# Tuning a nanobody against Natronomonas thioredoxin

The target is thioredoxin from Natronomonas.

Target sequence: MSVTLKDFYADWCGPCKTQDPILEELAEDYPDVEFDKVDVDSEQDVANEYQVRSLPTLIVENDQGVVERFVGVTQRDDLETALGDAGA

Starting nanobody, numbered sequentially along the chain: QVQLQESGGGLVQAGGSLRLSCKASGIIVSLHIMTWYRQAPGKERELVALIYSDGKIFTVDSVKGRFTISRDNVQNTVYLEMNNLKPEDTAVYYCNAEDFARKREYWGQGTQVTVSS

Predicted structure:
């Protein structure tokens, strides 16, 4: 089961900077999860595909598709629940 | 032209309370992410609390339970109620609005909060 957490961000997004350390610490405990940072300014097609309209947006997905979508700064506990639901 | 004007700062003793206001013009606060930041002398500016367009809020752990962000859509104003203030809360507090469609953000000029022991 391939699990990915996509982090949609931009350099002008202040709340994204608050989200970053939460994801960095989470990644240390989930080495099998792919943490994919998506810059919405340089990867507009990907941001449109996932219908991203606010930052940060975090999407947890696996081989079967999107498992969970979070809009805004999201705490570790919520992310861990979504990662477990995705098979991580 | 977007303008954000903070007010309500001042000098207060530890344990006291203040309410900061951010009056907005040129944007509608309920349609944007509105954020309070602070910057203490010699430190980087840090996020304190924010409110999303749907009303969801986030508050950093260091002020959780003491600070409350809210908004008044009729007055087009965002508030930060600060209770049980501590000397480490001393900083210039800034209001911020994010405009995702225009890929930019707007800042107020800041209001000083000083907490004496």
């Amino acid at each position: 089961m391939s699990v990915t957490l996509k982090d949609f961000y931009a350099d002008w997004c202040g709340p994204c900077k608050t989200q970053d350390p939460i994801l960095e610490e989470l990644a240390e405990d989930y080495p099998d999860v792919e943490f994919d940072k998506v810059d919405v300014d340089s990867e507009q097609d990907v941001a449109n595909e996932y219908q991203v309209r606010s930052l940060p947006t975090l999407i947890v997905e696996n081989d079967q598709g999107v498992v969970e979508r979070f809009v805004g700064v999201t705490q570790r506990d919520d992310l861990e629940t979504a990662l477990g639901d995705a098979g991580a | 032209q977007v303008q954000l004007q903070e007010s309500g700062g001042g000098l207060v003793q530890a344990g006291g309370s203040l309410r900061l206001s951010c009056k907005a013009s040129g944007i509608i606060v309920s349609l944007h992410i509105m954020t309070w930041y602070r910057q203490a002398p010699g430190k980087e500016r840090e996020l304190v609390a924010l409110i999303y367009s749907d009303g969801k809020i986030f508050t950093v752990d260091s002020v959780k339970g003491r600070f409350t962000i809210s908004r008044d859509n009729v007055q087009n104003t965002v508030y930060l109620e600060m209770n049980n203030l501590k000397p480490e809360d001393t900083a210039v507090y800034y209001c911020n609005a994010e405009d995702f469609a225009r890929k930019r953000e707007y800042w107020g000029q800041g209001t000083q909060v000083t907490v004496s022991s």

Every structure and every change in binding described here is a computed prediction, and none has been measured.

## Round 1: Phe58→Tyr

Phe58, in the nanobody's CDR2, rests against Thr18 and Val73 of the target. Mutating it to tyrosine adds a hydroxyl to the tip of the ring.

The mutation is predicted to be harmful, and the starting nanobody remains the working design. The variant has no reliable placement on the target, so its contacts cannot be read. One possibility is that the hydroxyl would be partly buried without a hydrogen-bond partner.

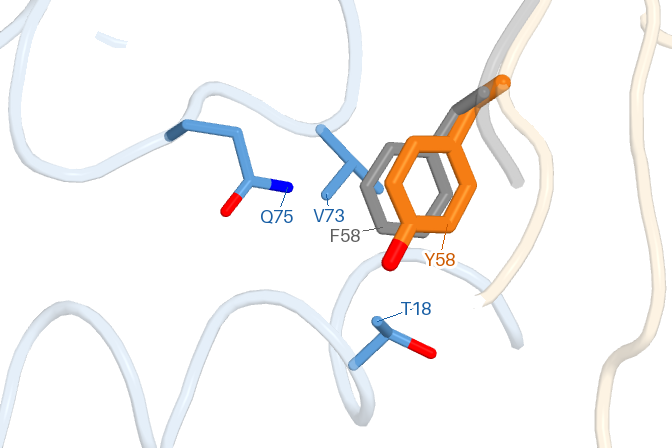
Phe58→Tyr near target Thr18, Val73 and Gln75, with the old side chain in gray, the new one in orange and target residues in blue. Throughout, dashed lines are the polar contacts of just the one model drawn; a bond that most other predictions lack is treated as absent in the text.

## Round 2: Glu98→Leu

In CDR3, Glu98 hydrogen-bonds to the backbone of target Gly14 and lies against Pro15, both within thioredoxin's Cys-Gly-Pro-Cys motif. Here it becomes leucine.

This change is predicted to be helpful, and Leu98 enters the working design. The hydrogen bond is gone, but the leucine settles against target Trp12 and Cys13. Covering these nonpolar side chains is probably worth more than a bond that requires a charged group to shed water.

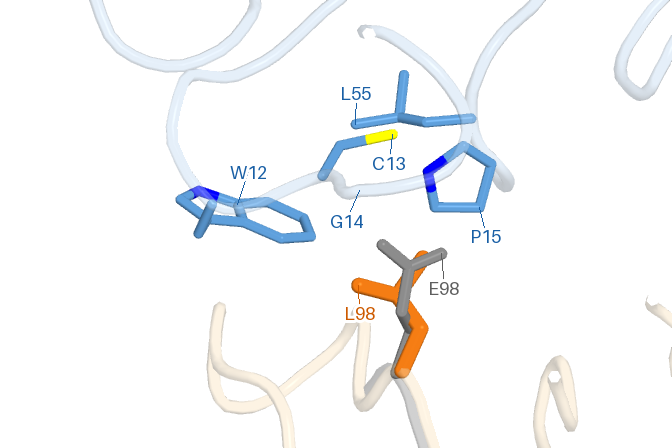
Glu98→Leu beside target Trp12, Cys13, Gly14, Pro15 and Leu55.

## Round 3: Ile33→Phe

Ile33 in CDR1 only grazes the target's Pro15, Ser54 and Leu55. Phenylalanine puts a larger, rigid ring in its place.

The prediction is that this is very harmful, so isoleucine stays. No dependable complex emerges for the variant. Light contact need not mean spare room, and the ring may simply be too big for the gap between the proteins.

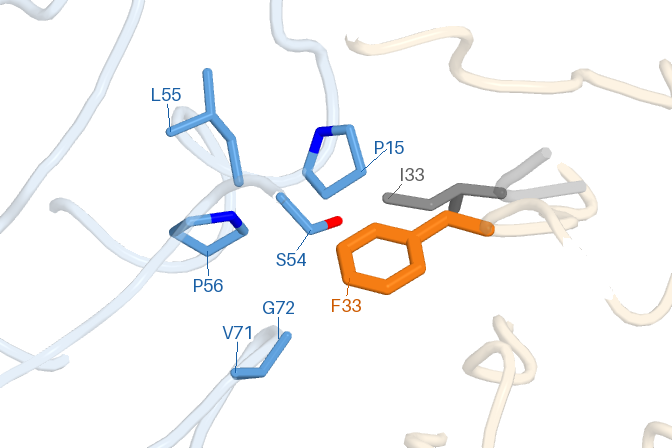
Ile33→Phe among target Pro15, Ser54, Leu55, Pro56, Val71 and Gly72.

## Round 4: Lys103→Arg

Lys103 in CDR3 lies along target Trp12 and forms a salt bridge with target Asp41. Arginine carries the same charge on a broader, flatter group.

The swap is predicted to be harmless but brings no gain, and the working design keeps lysine. Arg103 makes both of the same interactions, while the nanobody's Phe100 picks up a contact with target Val52. Either long, positive side chain seems able to do this job.

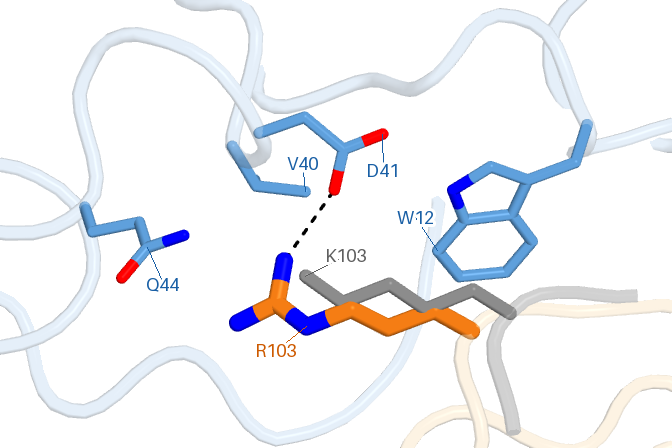
Lys103→Arg with target Trp12, Val40, Asp41 and Gln44.

## Round 5: Phe58→Ile

In the working design, Phe58 covers target Thr18, Val73 and Gln75. Isoleucine is also hydrophobic, but shorter and branched close to the backbone.

Predicted to be strongly harmful, the mutation is dropped. The variant cannot be positioned with confidence. Taken with the tyrosine result, this suggests that the patch needs both the reach of a flat ring and a nonpolar tip.

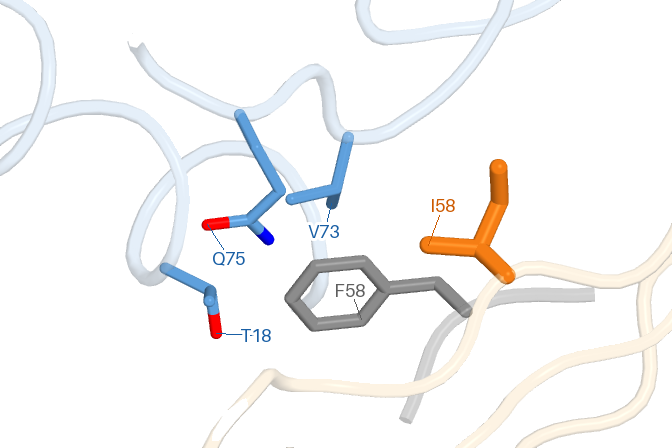
Phe58→Ile next to target Thr18, Val73 and Gln75.

## Round 6: Tyr52→Val

The nanobody's Tyr52, in CDR2, sits on target Gly72 and hydrogen-bonds to the backbone of Val73. Valine is much smaller and has no hydroxyl.

This mutation is predicted to be very helpful and is carried forward. The new valine only brushes target Val71 and Gly72, but contacts appear elsewhere: nanobody Leu50 meets target Val73, Leu98 meets target Pro15, and Phe100 meets the target's own Val52. A likely reading is that the tyrosine props the surfaces apart, and a smaller residue lets them close.

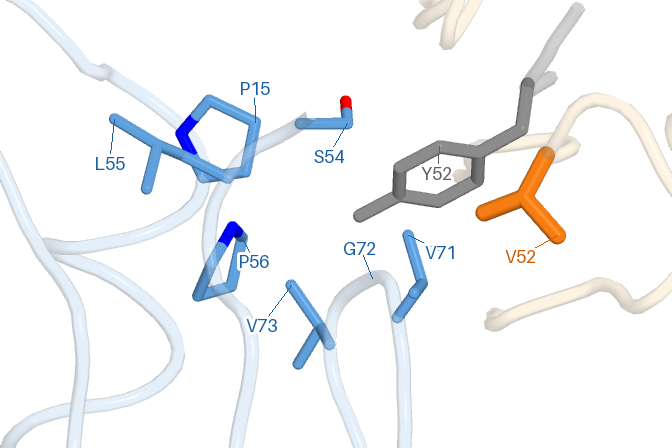
Tyr52→Val with target Val71, Gly72 and Val73, along with Pro15 and Ser54 to Pro56.

## Round 7: Leu50→Met

Leu50 in CDR2 now presses on target Pro15 and Val73. It changes to methionine, which is longer and more flexible.

The result is predicted to be harmless, with binding about level, so leucine stays. Met50 keeps both contacts and adds target Gly72, while the nanobody's Glu105 loses a hydrogen bond to the backbone of target Gly14. The gain and the loss may cancel.

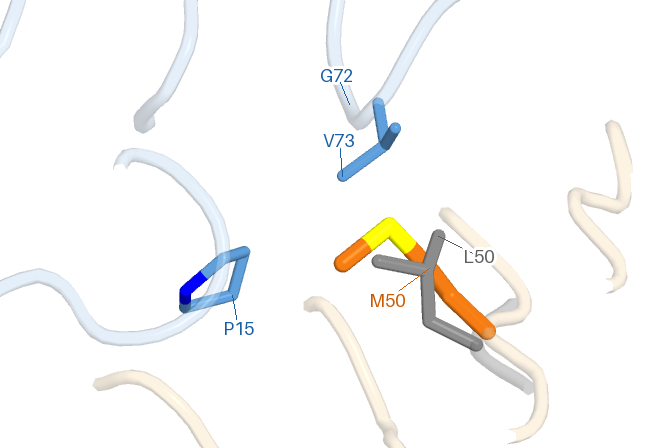
Leu50→Met beside target Pro15, Gly72 and Val73.

## Round 8: Ile33→Pro/Leu50→Met

This round pairs the same methionine with a proline in CDR1. Beforehand, Ile33 skims target Ser54, Leu55, Val71 and Gly72, and Leu50 rests on target Pro15 and Val73.

Together the mutations are predicted to be helpful, and both join the working design. Pro33 lightly touches only Ser54 and Leu55, Met50 again adds Gly72, and the nanobody's Val52 now sits firmly against target Val71.

Since methionine alone makes little difference, the proline appears to matter, by itself or in partnership with it. Its compact ring may leave more room or steady the loop, which would fit the poor showing of bulky phenylalanine here.

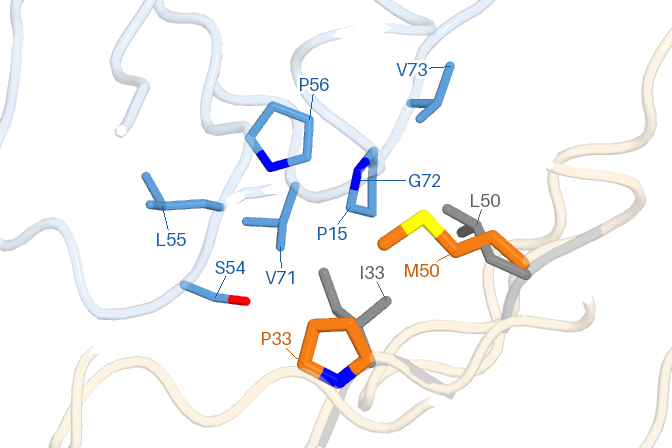
Ile33→Pro/Leu50→Met with target Pro15, Ser54 to Pro56, and Val71 to Val73.

## Round 9: Lys56→His

Lys56 in CDR2 donates hydrogen bonds to the backbone of target Val71 and to Thr74. Its replacement, histidine, is shorter and mostly uncharged.

This is predicted to be harmless, though no improvement, and is not adopted. His56 loses the hydrogen bonds and makes only glancing contact with target Val71, Val73 and Asp78. Those bonds may contribute little overall, perhaps because water can satisfy the same groups.

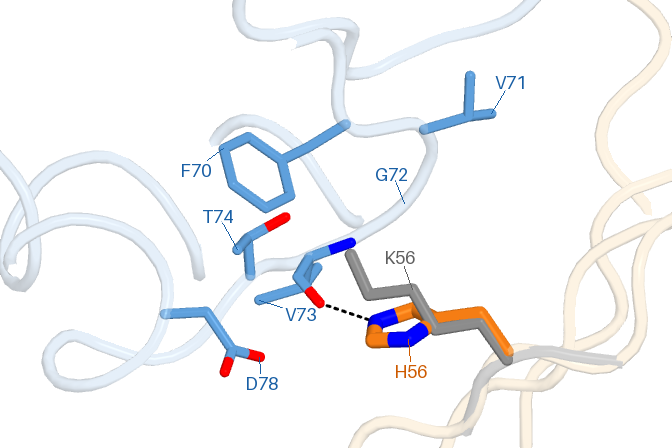
Lys56→His near target Phe70 to Thr74 and Asp78.

## Round 10: Glu105→Asp

Glu105 in CDR3 reaches the backbone of target Gly14 with a hydrogen bond. Aspartate holds the same charge on a chain one carbon shorter.

Shortening it is predicted to be harmless, but with nothing gained, glutamate stays. Asp105 loses the bond and just grazes target Trp12. Nearby, nanobody Leu98 trades target Pro15 for Leu55, and Phe100 gains contact with Trp12. Small adjustments of the loop may make up for the missing bond.

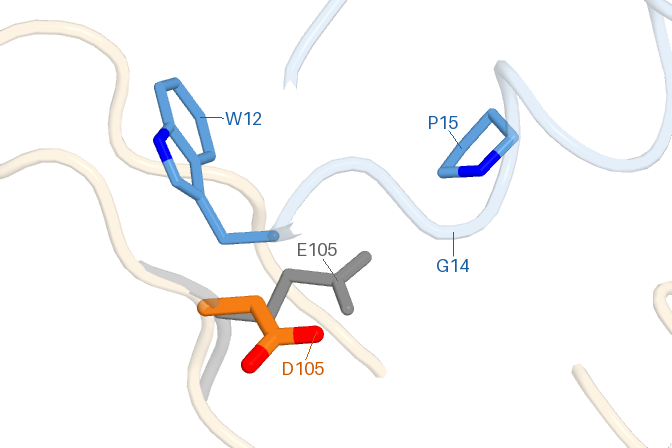
Glu105→Asp with target Trp12, Gly14 and Pro15.

## Round 11: Phe100→Tyr/Glu105→Arg

Phe100 in CDR3 lies across the target loop of Val52, Arg53, Ser54 and Leu55, while Glu105 bonds to target Gly14. One mutation adds a hydroxyl and the other reverses a charge.

The pair is predicted to be very harmful and is discarded. There is no trustworthy bound structure to inspect. The hydroxyl might fit badly against the loop, or arginine might be unwelcome where glutamate accepts a hydrogen bond, but neither mutation can be singled out.

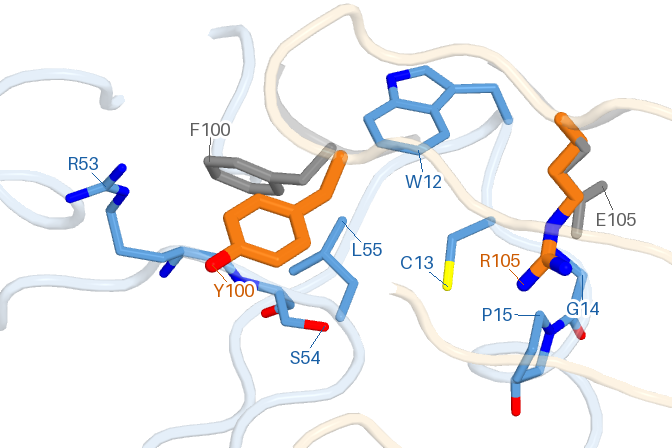
Phe100→Tyr/Glu105→Arg laid onto the earlier design's pose, with target Trp12 to Pro15 and Arg53 to Leu55.

## Round 12: Leu98→Lys/Arg104→Tyr

Leu98 nestles against target Trp12, Cys13 and Pro15, whereas Arg104, also in CDR3, hardly reaches Trp12. They become lysine and tyrosine respectively.

The prediction is strongly harmful, leaving the working design unchanged. No convincing arrangement of the complex is found. A charge on the nonpolar patch is a plausible cause, given that glutamate also trails leucine at position 98, although the tyrosine could contribute.

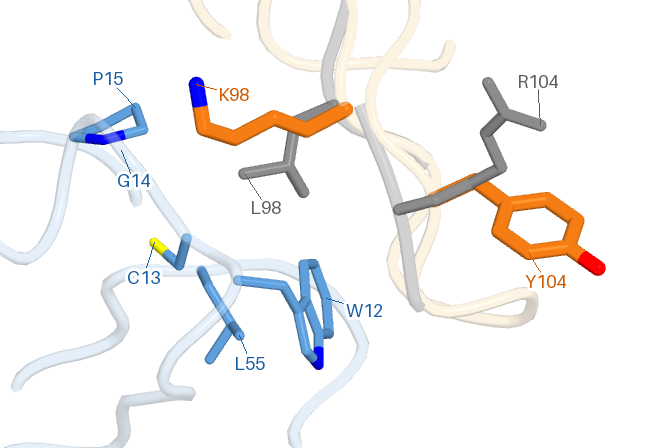
Leu98→Lys/Arg104→Tyr overlaid on the earlier design's pose, with target Trp12 to Pro15 and Leu55.

## Round 13: Arg104→Leu

Arg104, with its faint contact to target Trp12, now changes alone to an uncharged leucine.

The mutation is predicted to be harmless and offers no advantage, so arginine is retained. Leu104 touches Trp12 just as lightly, and the nanobody's Phe58 loses contact with target Gln75. Position 104 seems too peripheral for a hydrophobic side chain to find much to cover.

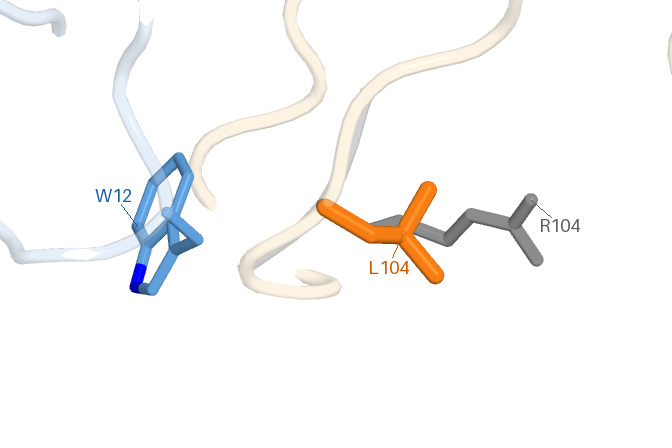
Arg104→Leu near target Trp12.

## Round 14: Asp99→Arg

Asp99 in CDR3 has only a passing contact with target Trp12. Arginine reverses its charge and adds considerable length.

This is predicted to be very harmful, and aspartate stays. The variant has no reliable bound position, and the old contact does not explain so large an effect. Sitting between Leu98 and Phe100, the aspartate may help shape the loop that presents them.

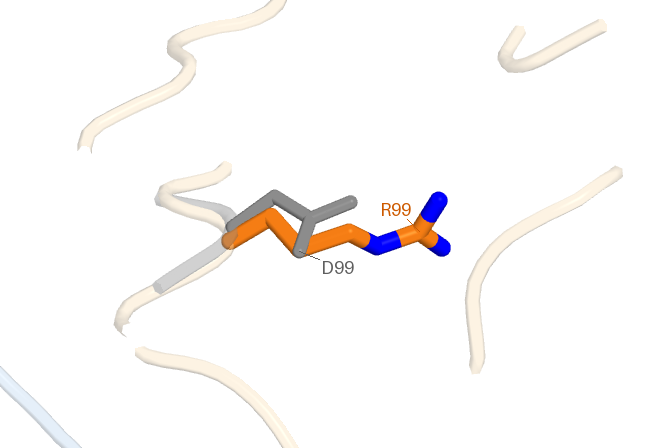
Asp99→Arg laid onto the earlier design's pose, with no target residue close enough to be drawn.

## Round 15: Leu98→Phe/Arg104→Met

Phenylalanine replaces Leu98 on target Trp12, Cys13 and Pro15, and methionine replaces Arg104 at the fringe of Trp12.

The combination is predicted to be highly harmful and is set aside. Phe98 keeps Trp12 and Cys13 but exchanges Pro15 for Leu55, while Met104 makes no lasting contact. Nanobody Phe100 gains target Trp12, and nanobody Val52 loses its snug fit on target Val71. The larger ring may shift the interface, but this round alone cannot divide the blame.

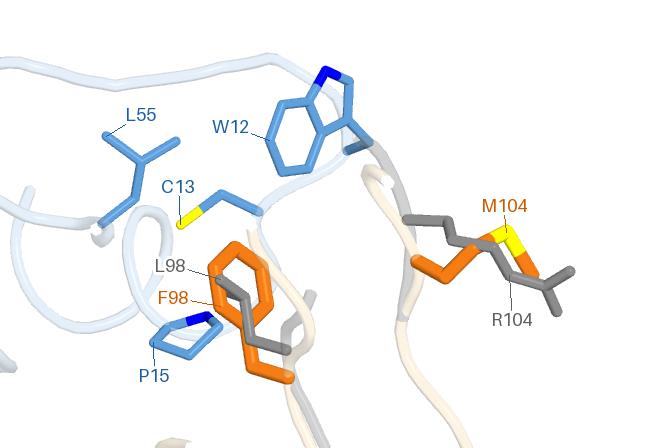
Leu98→Phe/Arg104→Met with target Trp12, Cys13, Pro15 and Leu55.

## Round 16: Leu98→Phe

Here Leu98, still against target Trp12, Cys13 and Pro15, becomes phenylalanine with Arg104 left in place.

On its own the mutation is predicted to be harmful, and leucine is kept. Phe98 retains all of those contacts and adds target Leu55, yet nanobody Val52 again loosens from target Val71. Extra bulk in CDR3 probably spoils the fit at CDR2. The larger loss in round 15 suggests that Arg104→Met adds harm, at least alongside Phe98.

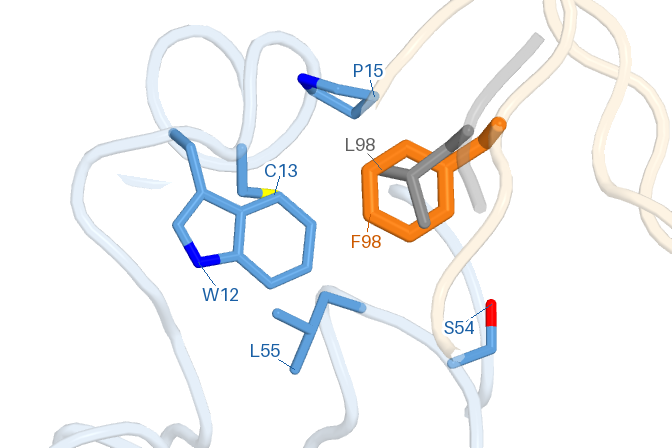
Leu98→Phe among target Trp12, Cys13, Pro15, Ser54 and Leu55.

## The final design

The best design is the one from round 8, carrying Ile33→Pro/Leu50→Met/Tyr52→Val/Glu98→Leu. It is predicted to bind far better than the starting nanobody, and its interface is modelled with confidence.

Final sequence: QVQLQESGGGLVQAGGSLRLSCKASGIIVSLHPMTWYRQAPGKERELVAMIVSDGKIFTVDSVKGRFTISRDNVQNTVYLEMNNLKPEDTAVYYCNALDFARKREYWGQGTQVTVSS

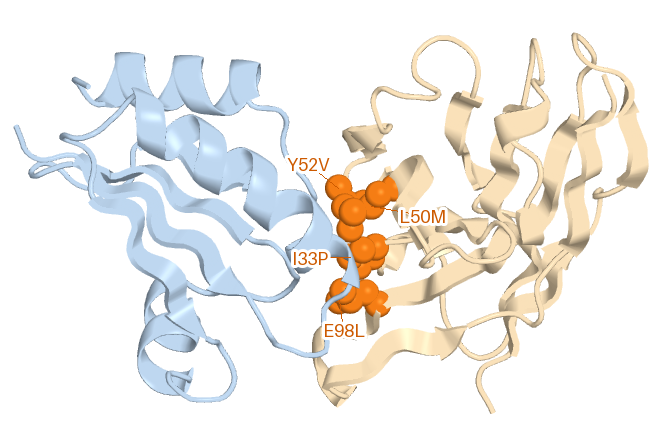
The whole final complex, with the target in pale blue, the nanobody in pale orange and the side chains that differ from the start as orange spheres.

## What this target wants from a binder

The predictions favor nonpolar side chains of well-matched size around the target's Trp12 to Pro15 and Val71 to Val73 segments. Nanobody position 98 does best with leucine, ahead of glutamate or phenylalanine. Position 58 favors phenylalanine, which in the final model spans target Thr18, Ile22, Val73 and Gln75. Methionine or leucine at position 50 covers target Pro15 and Val73. Framework Leu47, on target Pro15 and Thr18, and Phe100, on the target's Val52 to Leu55 loop, complete this surface, though neither is tested alone. At positions 33 and 52, compact residues such as proline and valine are favored, apparently because they let their neighbors settle in.

The polar contacts look more forgiving. Lysine or arginine at position 103 pairs with target Asp41 while lying on Trp12, and the hydrogen bonds of either Lys56 or Glu105 can be given up at little predicted cost.

The predictions argue against large rings at positions 33, 52 and 98, against tyrosine or isoleucine at 58, and against arginine at 99. Positive charges at 98 and 105 and tyrosine at 100 are also suspect, though seen only in paired mutations. Overall, they favor a close fit across the whole interface over extra contacts at any one residue.